Side-chain replacements in a minibinder against a RidA family protein

Target, a RidA family protein from a Chloroflexota bacterium: MPKKAINPDGLFKANFYSQGVRAGNTVFIAGQVGAVAAGTVAGGGNDFKAEAKQAMENIRKVVETAGGKMSDVVRLTCFMTDMGLGKDLYPAIEAAFPGVKPAVTAIVVKSLGSLTYKVEIEGTAVIE

Starting binder, 89 residues: MSKEEKAEKLGKEIEQGYNEREMSIREFAKQGDEAKVLLNVLFAENILDNARELFRKNGLTGKYLKEAEKKAKERIKRNKELAERLLSQ

Predicted starting complex, target first:
Amino acid sequence: MPKKAINPDGLFKANFYSQGVRAGNTVFIAGQVGAVAAGTVAGGGNDFKAEAKQAMENIRKVVETAGGKMSDVVRLTCFMTDMGLGKDLYPAIEAAFPGVKPAVTAIVVKSLGSLTYKVEIEGTAVIE
Amino acid sequence: MSKEEKAEKLGKEIEQGYNEREMSIREFAKQGDEAKVLLNVLFAENILDNARELFRKNGLTGKYLKEAEKKAKERIKRNKELAERLLSQ
């Protein structure tokens, strides 16, 4: 099965992983933090709504670069640093996926890769 | 937006990216989390190429790109030295 690395313009590029991988009609979306290309968190670390919105935009960029759309996303796994963030995270998911209702897991972890990241979201899309 | 305004905006964003790596290095070292200290050093190193791409795609070449590269290299060196000092204590 052919595989294609997906590294959208405007997202951070790392030396040791891709932002996504498309294998056939399935897109594996690497965990997206609410950061812009330089790794800087949206909202300066003081605006979780901005951070969550940016994480969803980053997911959209991966899936669209892979040839799909947000309605192809079937799975999200969300890693938060505090469960109270759910009050803002879940509405951000609804806003990014209107009518889509992907399968969602949301759990709390001790920390993410940077002090300033409060959410990281990985996903899977199936493109028809 | 003028090239000068664009370069200033993007430069501040990149500078904040390095500041966030430095803050993370200090906090994770305080927690004894060597793996995350080193991860943030790696992310800081990767910002250089991301800054180049960001400037070039916005038409910021020549002096704008050279200045951004110089600042990034200084910040990478600073973050590496910080991590080495904190992990050797």
């Amino acid at each position: 099965m052919p595989k294609k690395a997906i590294n959208p313009d405007g997202l951070f590029k790392a030396n040791f992983y891709s932002q996504g991988v498309r294998a056939g009609n399935t897109v594996f979306i690497a965990g997206q933090v609410g950061a812009v290309a330089a790794g800087t968190v949206a909202g300066g670390g003081n605006d979780f709504k901005a951070e969550a919105k940016q994480a969803m935009e980053n997911i959209r960029k991966v899936v669209e670069t892979a040839g799909g759309k947000m309605s192809d996303v079937v799975r999200l796994t969300c890693f938060m640093t505090d469960m109270g963030l759910g009050k803002d995270l879940y509405p951000a998911i609804e806003a990014a996926f209107p009518g889509v209702k992907p399968a969602v897991t949301a759990i709390v972890v001790k920390s993410l890769g940077s002090l300033t990241y409060k959410v990281e979201i990985e996903g899977t899309a199936v493109i028809e | 937006m003028s090239k000068e305004e664009k370069a200033e905006k993007l430069g501040k964003e990149i500078e904040q990216g390095y500041n966030e790596r430095e803050m993370s290095i200090r906090e994770f070292a305080k927690q004894g989390d060597e793996a995350k200290v080193l991860l943030n050093v790696l992310f800081a190193e990767n910002i250089l190429d991301n800054a180049r791409e960001l400037f070039r795609k916005n038409g910021l070449t020549g002096k704008y790109l050279k200045e951004a590269e110089k600042k990034a290299k200084e910040r990478i060196k600073r973050n590496k030295e910080l991590a080495e000092r904190l992990l050797s204590q």

The site is made of target loops in three stretches: Pro8 to Tyr17, Val36 to Val41 and Ser111 to Tyr117. The binder faces them with helices 1 and 2. All structures and binding effects described here come from computation, not measurement. Each step alters the baseline, the best design so far. Target residues are identified as such, and all others belong to the binder.

Step 1. Glu13 to Trp, Leu39 to Ile and Glu53 to Leu are applied together. Glu13 touches target Val36 and Thr40, Leu39 lies at the fringe, and Glu53 forms a salt bridge with target Lys13 while sitting near the like-charged target Asp9. The combination is predicted to weaken binding. Trp13 keeps a backbone hydrogen bond to target Thr40 but loses the Val36 contact, and Ile39 makes no lasting contact. Leu53 removes both the repulsion and the salt bridge, possibly a poor trade.

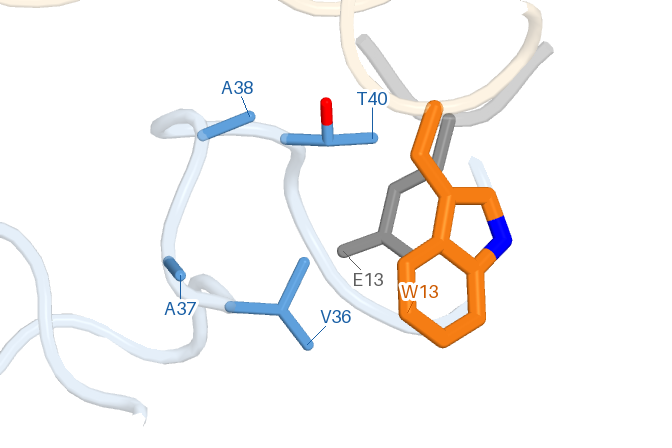
Glu13 to Trp near target Val36 and Thr40, with the old side chain gray, the new one orange and target residues blue. Here and below, any dashes link polar atoms that lie close in one sampled model; the text goes by what most predictions agree on, which may be fewer bonds.

Step 2. The replacements are Glu20 to Tyr, Lys36 to Phe and Asn50 to Val. The old residues hydrogen-bond to target Val41 and Thr116, Ser111, and Lys13, respectively. Predicted binding is greatly reduced, and the binder cannot be placed reliably. Exchanging polar groups for rings and a hydrocarbon branch probably removes anchors from every stretch of the site at once.

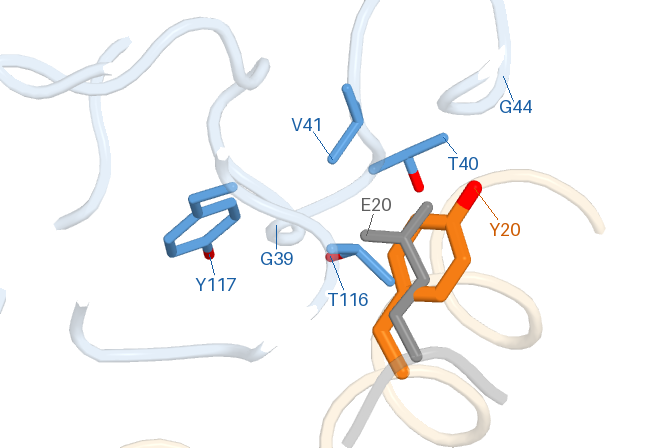
Glu20 to Tyr near target Thr40, Val41 and Thr116.

Step 3. This step combines Phe28 to Tyr, Asn46 to Ile and Asn50 to Gln. Phe28 rests against target Ser114, while the asparagines flank target Phe12 and hydrogen-bond to target Asn15 and Lys13, respectively. The design ranks lower. Tyr28 bonds to the target backbone at Leu112 and Leu115, Gln50 shifts its bonds to target Gly10 and Leu11, and Ile46 touches target Phe12 and Phe16. These gains may not repay the loss of the asparagines' original bonds.

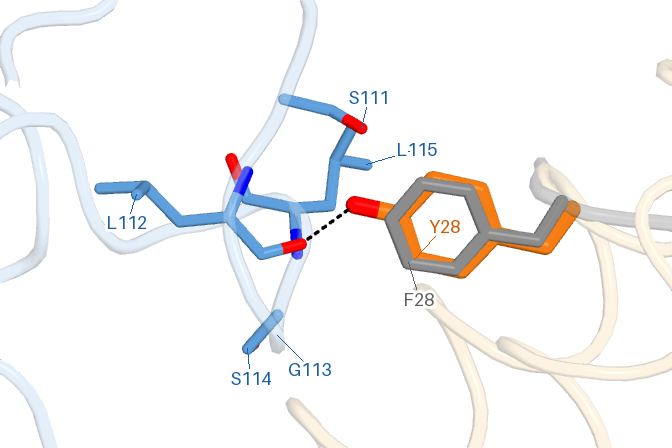
Phe28 to Tyr near target Leu112, Ser114 and Leu115.

Step 4. Next come Glu20 to Asp, Asn46 to Ser and Ile47 to Gln. Glu20 reaches target Thr40, Val41 and Thr116, Asn46 bonds to target Asn15, and Ile47 only grazes target Phe12 and Ala38. The set is expected to enhance affinity and becomes the baseline. Ser46 nestles against target Phe12 and Ala14 and bonds to the Asn15 backbone, and Gln47 meets target Phe12. Asp20 retains only target Thr116. The shorter side chains may let the helices settle differently, since Asn40 gains a bond to target Ser114 and Leu54 reaches target Ala38.

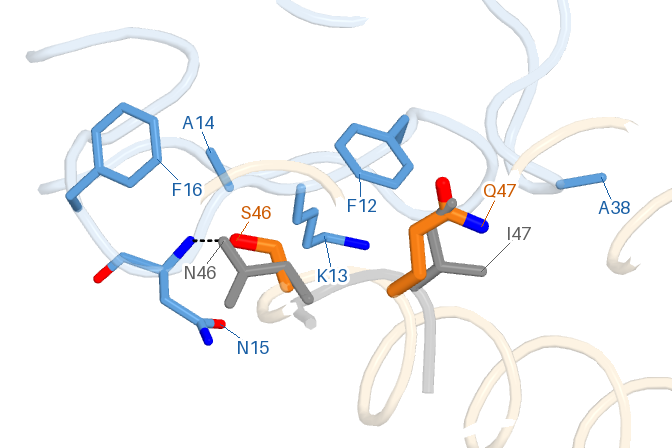
Asn46 to Ser and Ile47 to Gln near target Phe12, Ala14 and Asn15.

Step 5. Arg21 to Leu, Glu27 to Asp and Gln47 to Glu are tested. Arg21 now hydrogen-bonds to target Tyr117, Glu27 lies against target Leu115, and Gln47 against target Phe12. The change is computed to be strongly unfavorable and yields no dependable model of the complex. Leucine cannot supply arginine's bond, and Glu47 would put a charge beside an aromatic ring. Either could contribute.

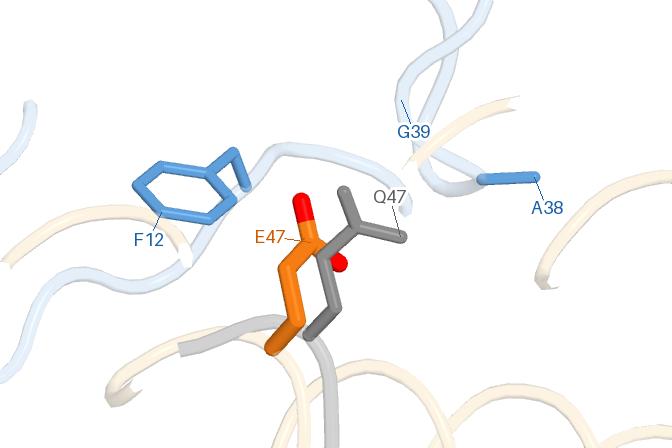
Gln47 to Glu near target Phe12 and Ala38.

Step 6. The replacements are Glu27 to Arg, Leu42 to Phe and Ser46 to Asn. Glu27 touches target Leu115, Leu42 touches target Phe16, and Ser46 sits against target Phe12, Ala14 and Asn15. This design ranks far lower, with its position on the target uncertain. All three side chains grow, so crowding is plausible, although the starting design accommodates Asn46.

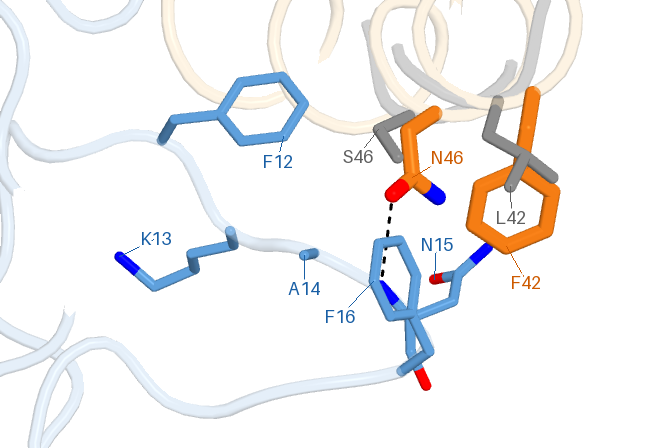
Ser46 to Asn and Leu42 to Phe near target Phe12, Asn15 and Phe16.

Step 7. Helix 1 receives Gly17 to Ala and Ser24 to Asn. Gly17 skims target Ala38 to Thr40, and Ser24 hydrogen-bonds to target Ser114 and the Leu115 backbone. Predicted binding is improved, and both replacements are carried forward. Asn24 preserves those bonds while fitting more closely against target Ser114. Ala17 touches target Gly39 and may also steady the helix, as alanine favors helices more than glycine does. On helix 2, Phe43 gains contact with target Ala14 and Tyr17.

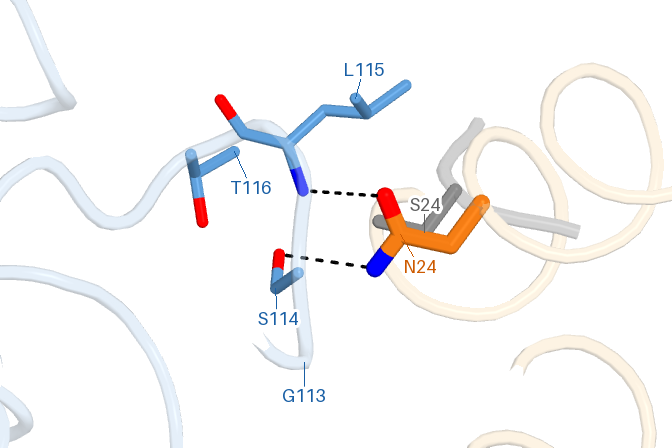
Ser24 to Asn near target Ser114 and Leu115.

Step 8. Ser2 to Thr, Lys12 to Glu and Gln31 to Met alter residues with no persistent target contact. Predicted binding is essentially unchanged, and the baseline stays. Thr2 and Glu12 remain off the interface. Met31 reaches target Leu115, but this peripheral hydrophobic contact appears to add little.

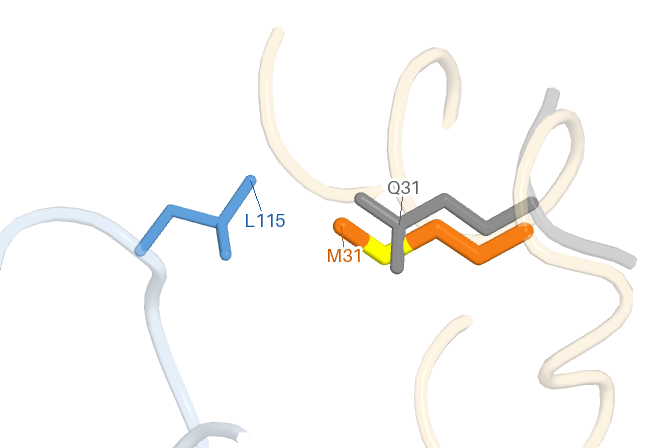
Gln31 to Met near target Leu115.

Step 9. This step applies Ala17 to Leu, Phe28 to Asp and Leu54 to Ile. Ala17 touches target Gly39, Phe28 covers target Gly113 to Leu115, and Leu54 meets target Ala37 and Ala38. Affinity is expected to fall sharply, and no trustworthy binding arrangement emerges. Asp28 would put a charge where a ring covered a leucine, and Leu17 may be too large for its space.

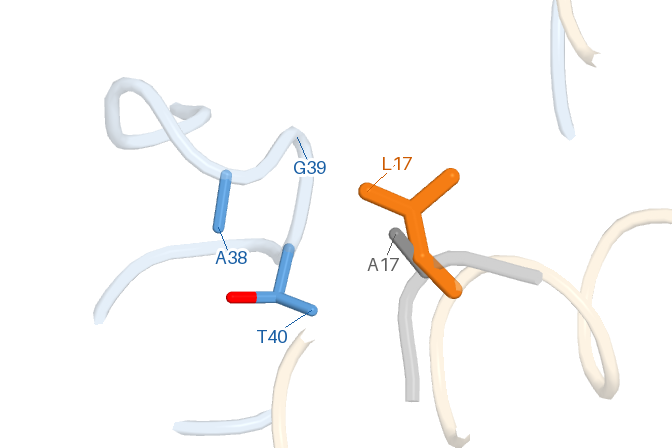
Ala17 to Leu near target Ala38, Gly39 and Thr40.

Step 10. The replacements are Tyr18 to Phe, Asp49 to Asn and Glu53 to Lys. Tyr18 is off the interface, Asp49 brushes target Asn15, and Glu53 still pairs with target Lys13 close to target Asp9. The set is computed to be favorable and forms the new baseline. Asn49 bonds to target Asn15, Lys53 bonds to the target backbone at Asp9 and Leu11, and both lie along target Lys13. Phe18 stays out of contact. Relieving repulsion with target Asp9 and adding hydrogen bonds probably outweighs the lost salt bridge.

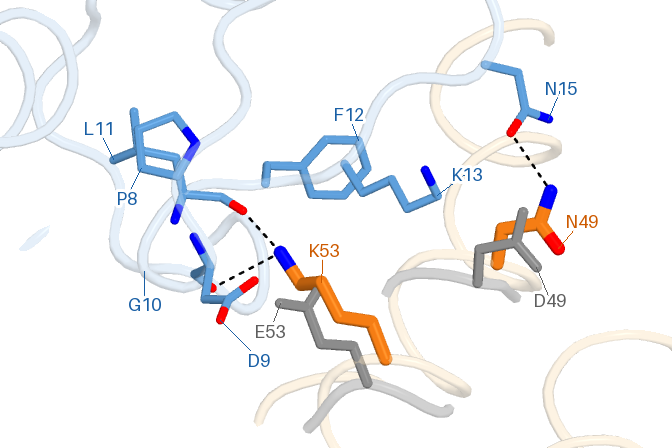
Glu53 to Lys and Asp49 to Asn near target Asp9, Leu11, Lys13 and Asn15.

Step 11. Arg21 to Lys, Asn24 to Tyr and Asn49 to Trp change residues that hydrogen-bond to target Tyr117, Ser114 and Leu115, and Asn15, respectively. Together they are predicted to weaken binding greatly. Lys21 hardly reaches the target, Tyr24 exchanges its bonds for one to target Thr116, and Trp49 leans on target Asn15 without bonding. Neither the retained charge nor the added bulk seems to compensate for the original polar contacts.

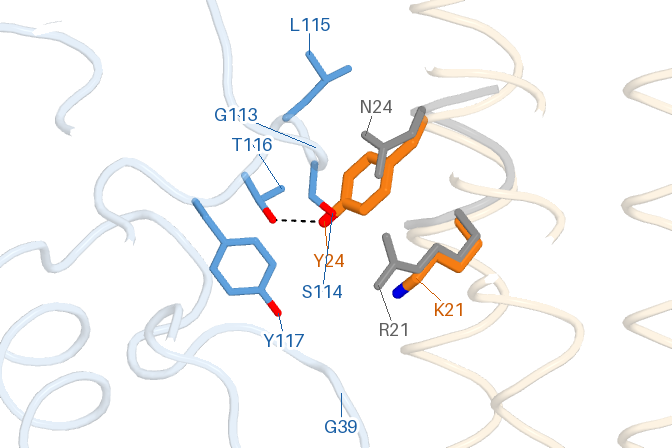
Asn24 to Tyr and Arg21 to Lys near target Ser114, Leu115, Thr116 and Tyr117.

Step 12. Asn49 to Asp and Lys53 to Glu restore starting residues, alongside Ile76 to Val in helix 3, away from the target. Asn49 bonds to target Asn15, and Lys53 to the target backbone at Asp9 and Leu11. The design ranks lower. Asp49 keeps its bond, while Glu53 regains the salt bridge to target Lys13 but loses the backbone bonds and again approaches target Asp9. Phe18 is still present, which suggests that positions 49 and 53, jointly, drive the gain in step 10, though Val76 could also matter.

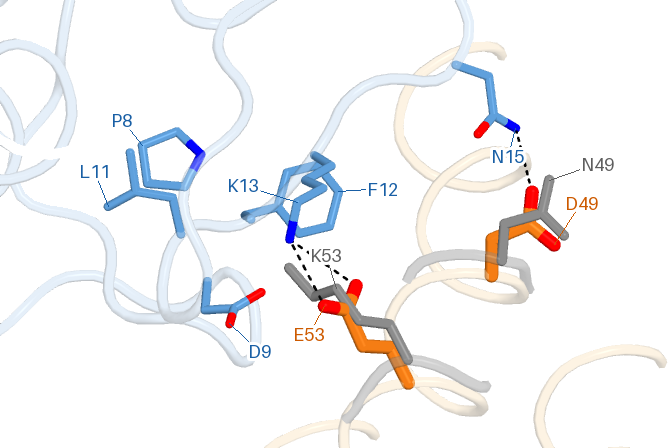
Lys53 to Glu and Asn49 to Asp near target Asp9, Lys13 and Asn15.

Step 13. Ala17 to Leu is paired with Phe43 to Leu. In this baseline Ala17 only skirts target Ala38 to Thr40, whereas Phe43 sits among target Phe12, Phe16 and Tyr17. The pair is expected to reduce affinity severely. Leu43 retains only target Phe16, and Leu17 presses against target Gly39. Lost aromatic packing is a likely cause, but Leu17 also appears in step 9 and may share responsibility.

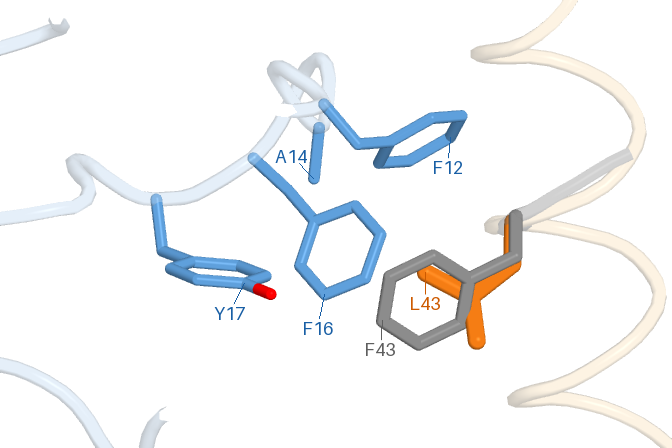
Phe43 to Leu near target Phe12, Phe16 and Tyr17.

Step 14. Helix 2 receives Lys36 to Tyr, Asn40 to Val and Lys57 to Asn. Lys36 bonds to target Ser111 and touches Leu112, Asn40 bonds to the target Gly113 backbone, and Lys57 lies against target Asp9. Predicted binding is much reduced. Each new residue makes only glancing contact, so the helix probably loses its hold at both ends of the site.

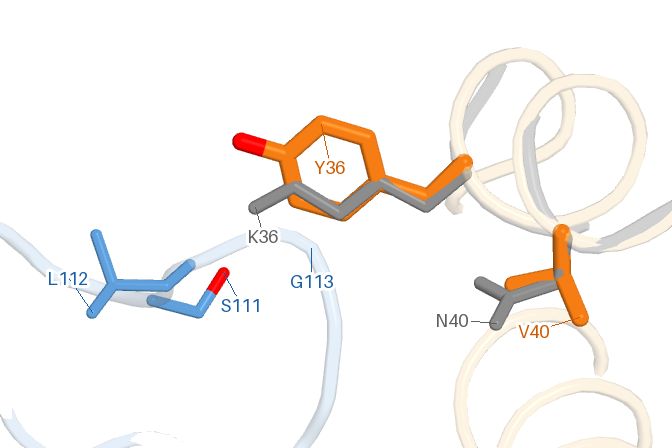
Lys36 to Tyr and Asn40 to Val near target Ser111, Leu112 and Gly113.

Step 15. The replacements are Ala17 to Glu, Asn24 to Asp and Leu54 to Ile. Ala17 borders target Gly39, Asn24 bonds to target Ser114 and Leu115, and Leu54 touches target Ala37 and Ala38. The change is computed to be unfavorable. Asp24 and Ile54 keep the same partners, and Glu17 reaches target Gly39 and Thr40, so the contacts offer little explanation. Partly burying new acids beside uncharged loops may carry a cost.

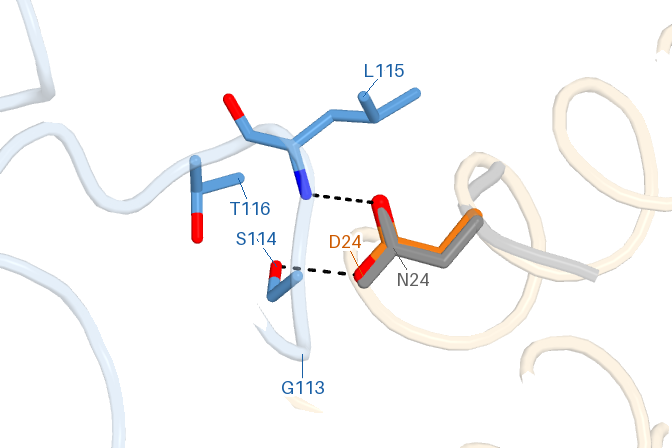
Asn24 to Asp near target Ser114 and Leu115.

Step 16. Glu13 to Met, Arg21 to Tyr and Ser46 to Gly are combined. Glu13 is marginal to the interface, Arg21 bonds to target Tyr117, and Ser46 fits against target Phe12, Ala14 and Asn15. Binding is predicted to weaken. Met13 gains target Ala38, but Tyr21 and Gly46 scarcely engage, and Phe43 loses target Phe16 and Tyr17. The missing hydrogen bonds and looser aromatic packing probably outweigh the gain.

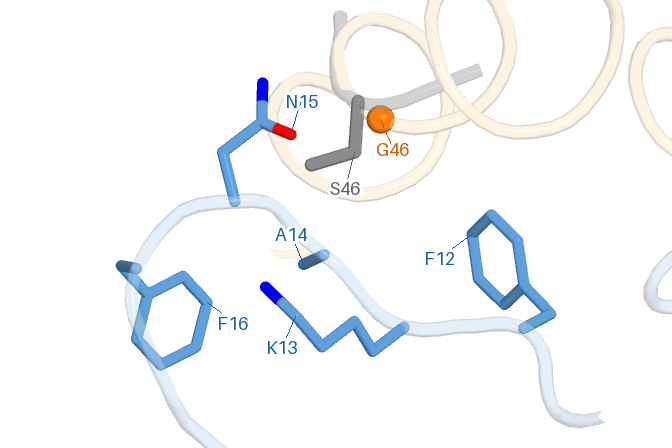
Ser46 to Gly near target Phe12, Ala14 and Asn15.

Step 17. Asp20 to Val and Phe28 to Gln replace residues resting on target Thr116 and Leu115, respectively. The design ranks far lower. Val20 has little contact with the target, and Gln28 bonds to the target Gly113 backbone instead of covering Leu115. The new bond apparently cannot make up for the lost packing.

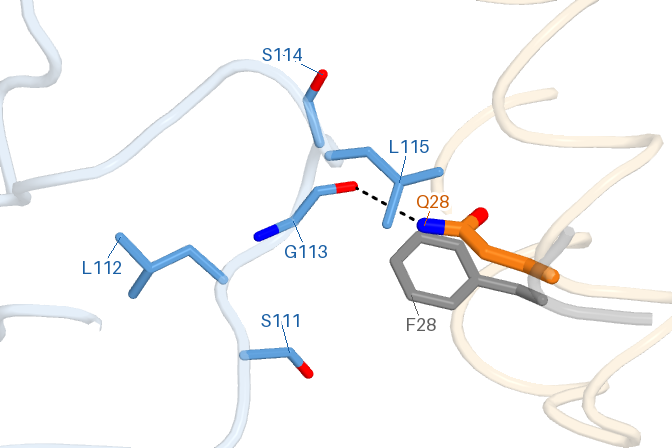
Phe28 to Gln near target Gly113 and Leu115.

The best design is that of step 10, which also carries the replacements from steps 4 and 7. It ranks far higher than the start in predicted binding, and its interface is modelled with confidence.

Final binder: MSKEEKAEKLGKEIEQAFNDREMNIREFAKQGDEAKVLLNVLFAESQLNNARKLFRKNGLTGKYLKEAEKKAKERIKRNKELAERLLSQ

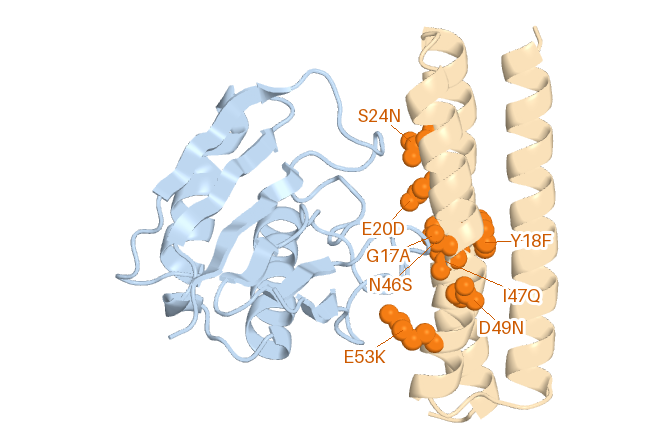
The final complex, with the target pale blue, the binder pale orange and side chains that differ from the start as orange spheres.

Because replacements come in groups, preferences at single positions remain inferences. The predictions favor a hydrophobic center, with aromatic Phe43 against target Phe12, Phe16 and Tyr17, and Leu39 and Leu42 beside target Phe16. Around it they favor polar side chains that bond to the loops, often through backbone atoms: small Ser46 and neutral Asn49 at target Asn15, Gln47 at Ala38, and Asn50 at Lys13 and Ala37. Near target Asp9, they favor lysines at 53 and 57.

Along target Ser111 to Tyr117, the predictions favor hydrogen bonds from Arg21, Asn24, Lys36 and Asn40, a short acid at 20, and the Phe28 ring over target Leu115. Position 17 appears to suit a small alanine. The changes to avoid, on these predictions, are added bulk at 17, rings or hydrophobic branches in place of the hydrogen-bonding residues, loss of the rings at 28 and 43, and an acid at 53 beside target Asp9.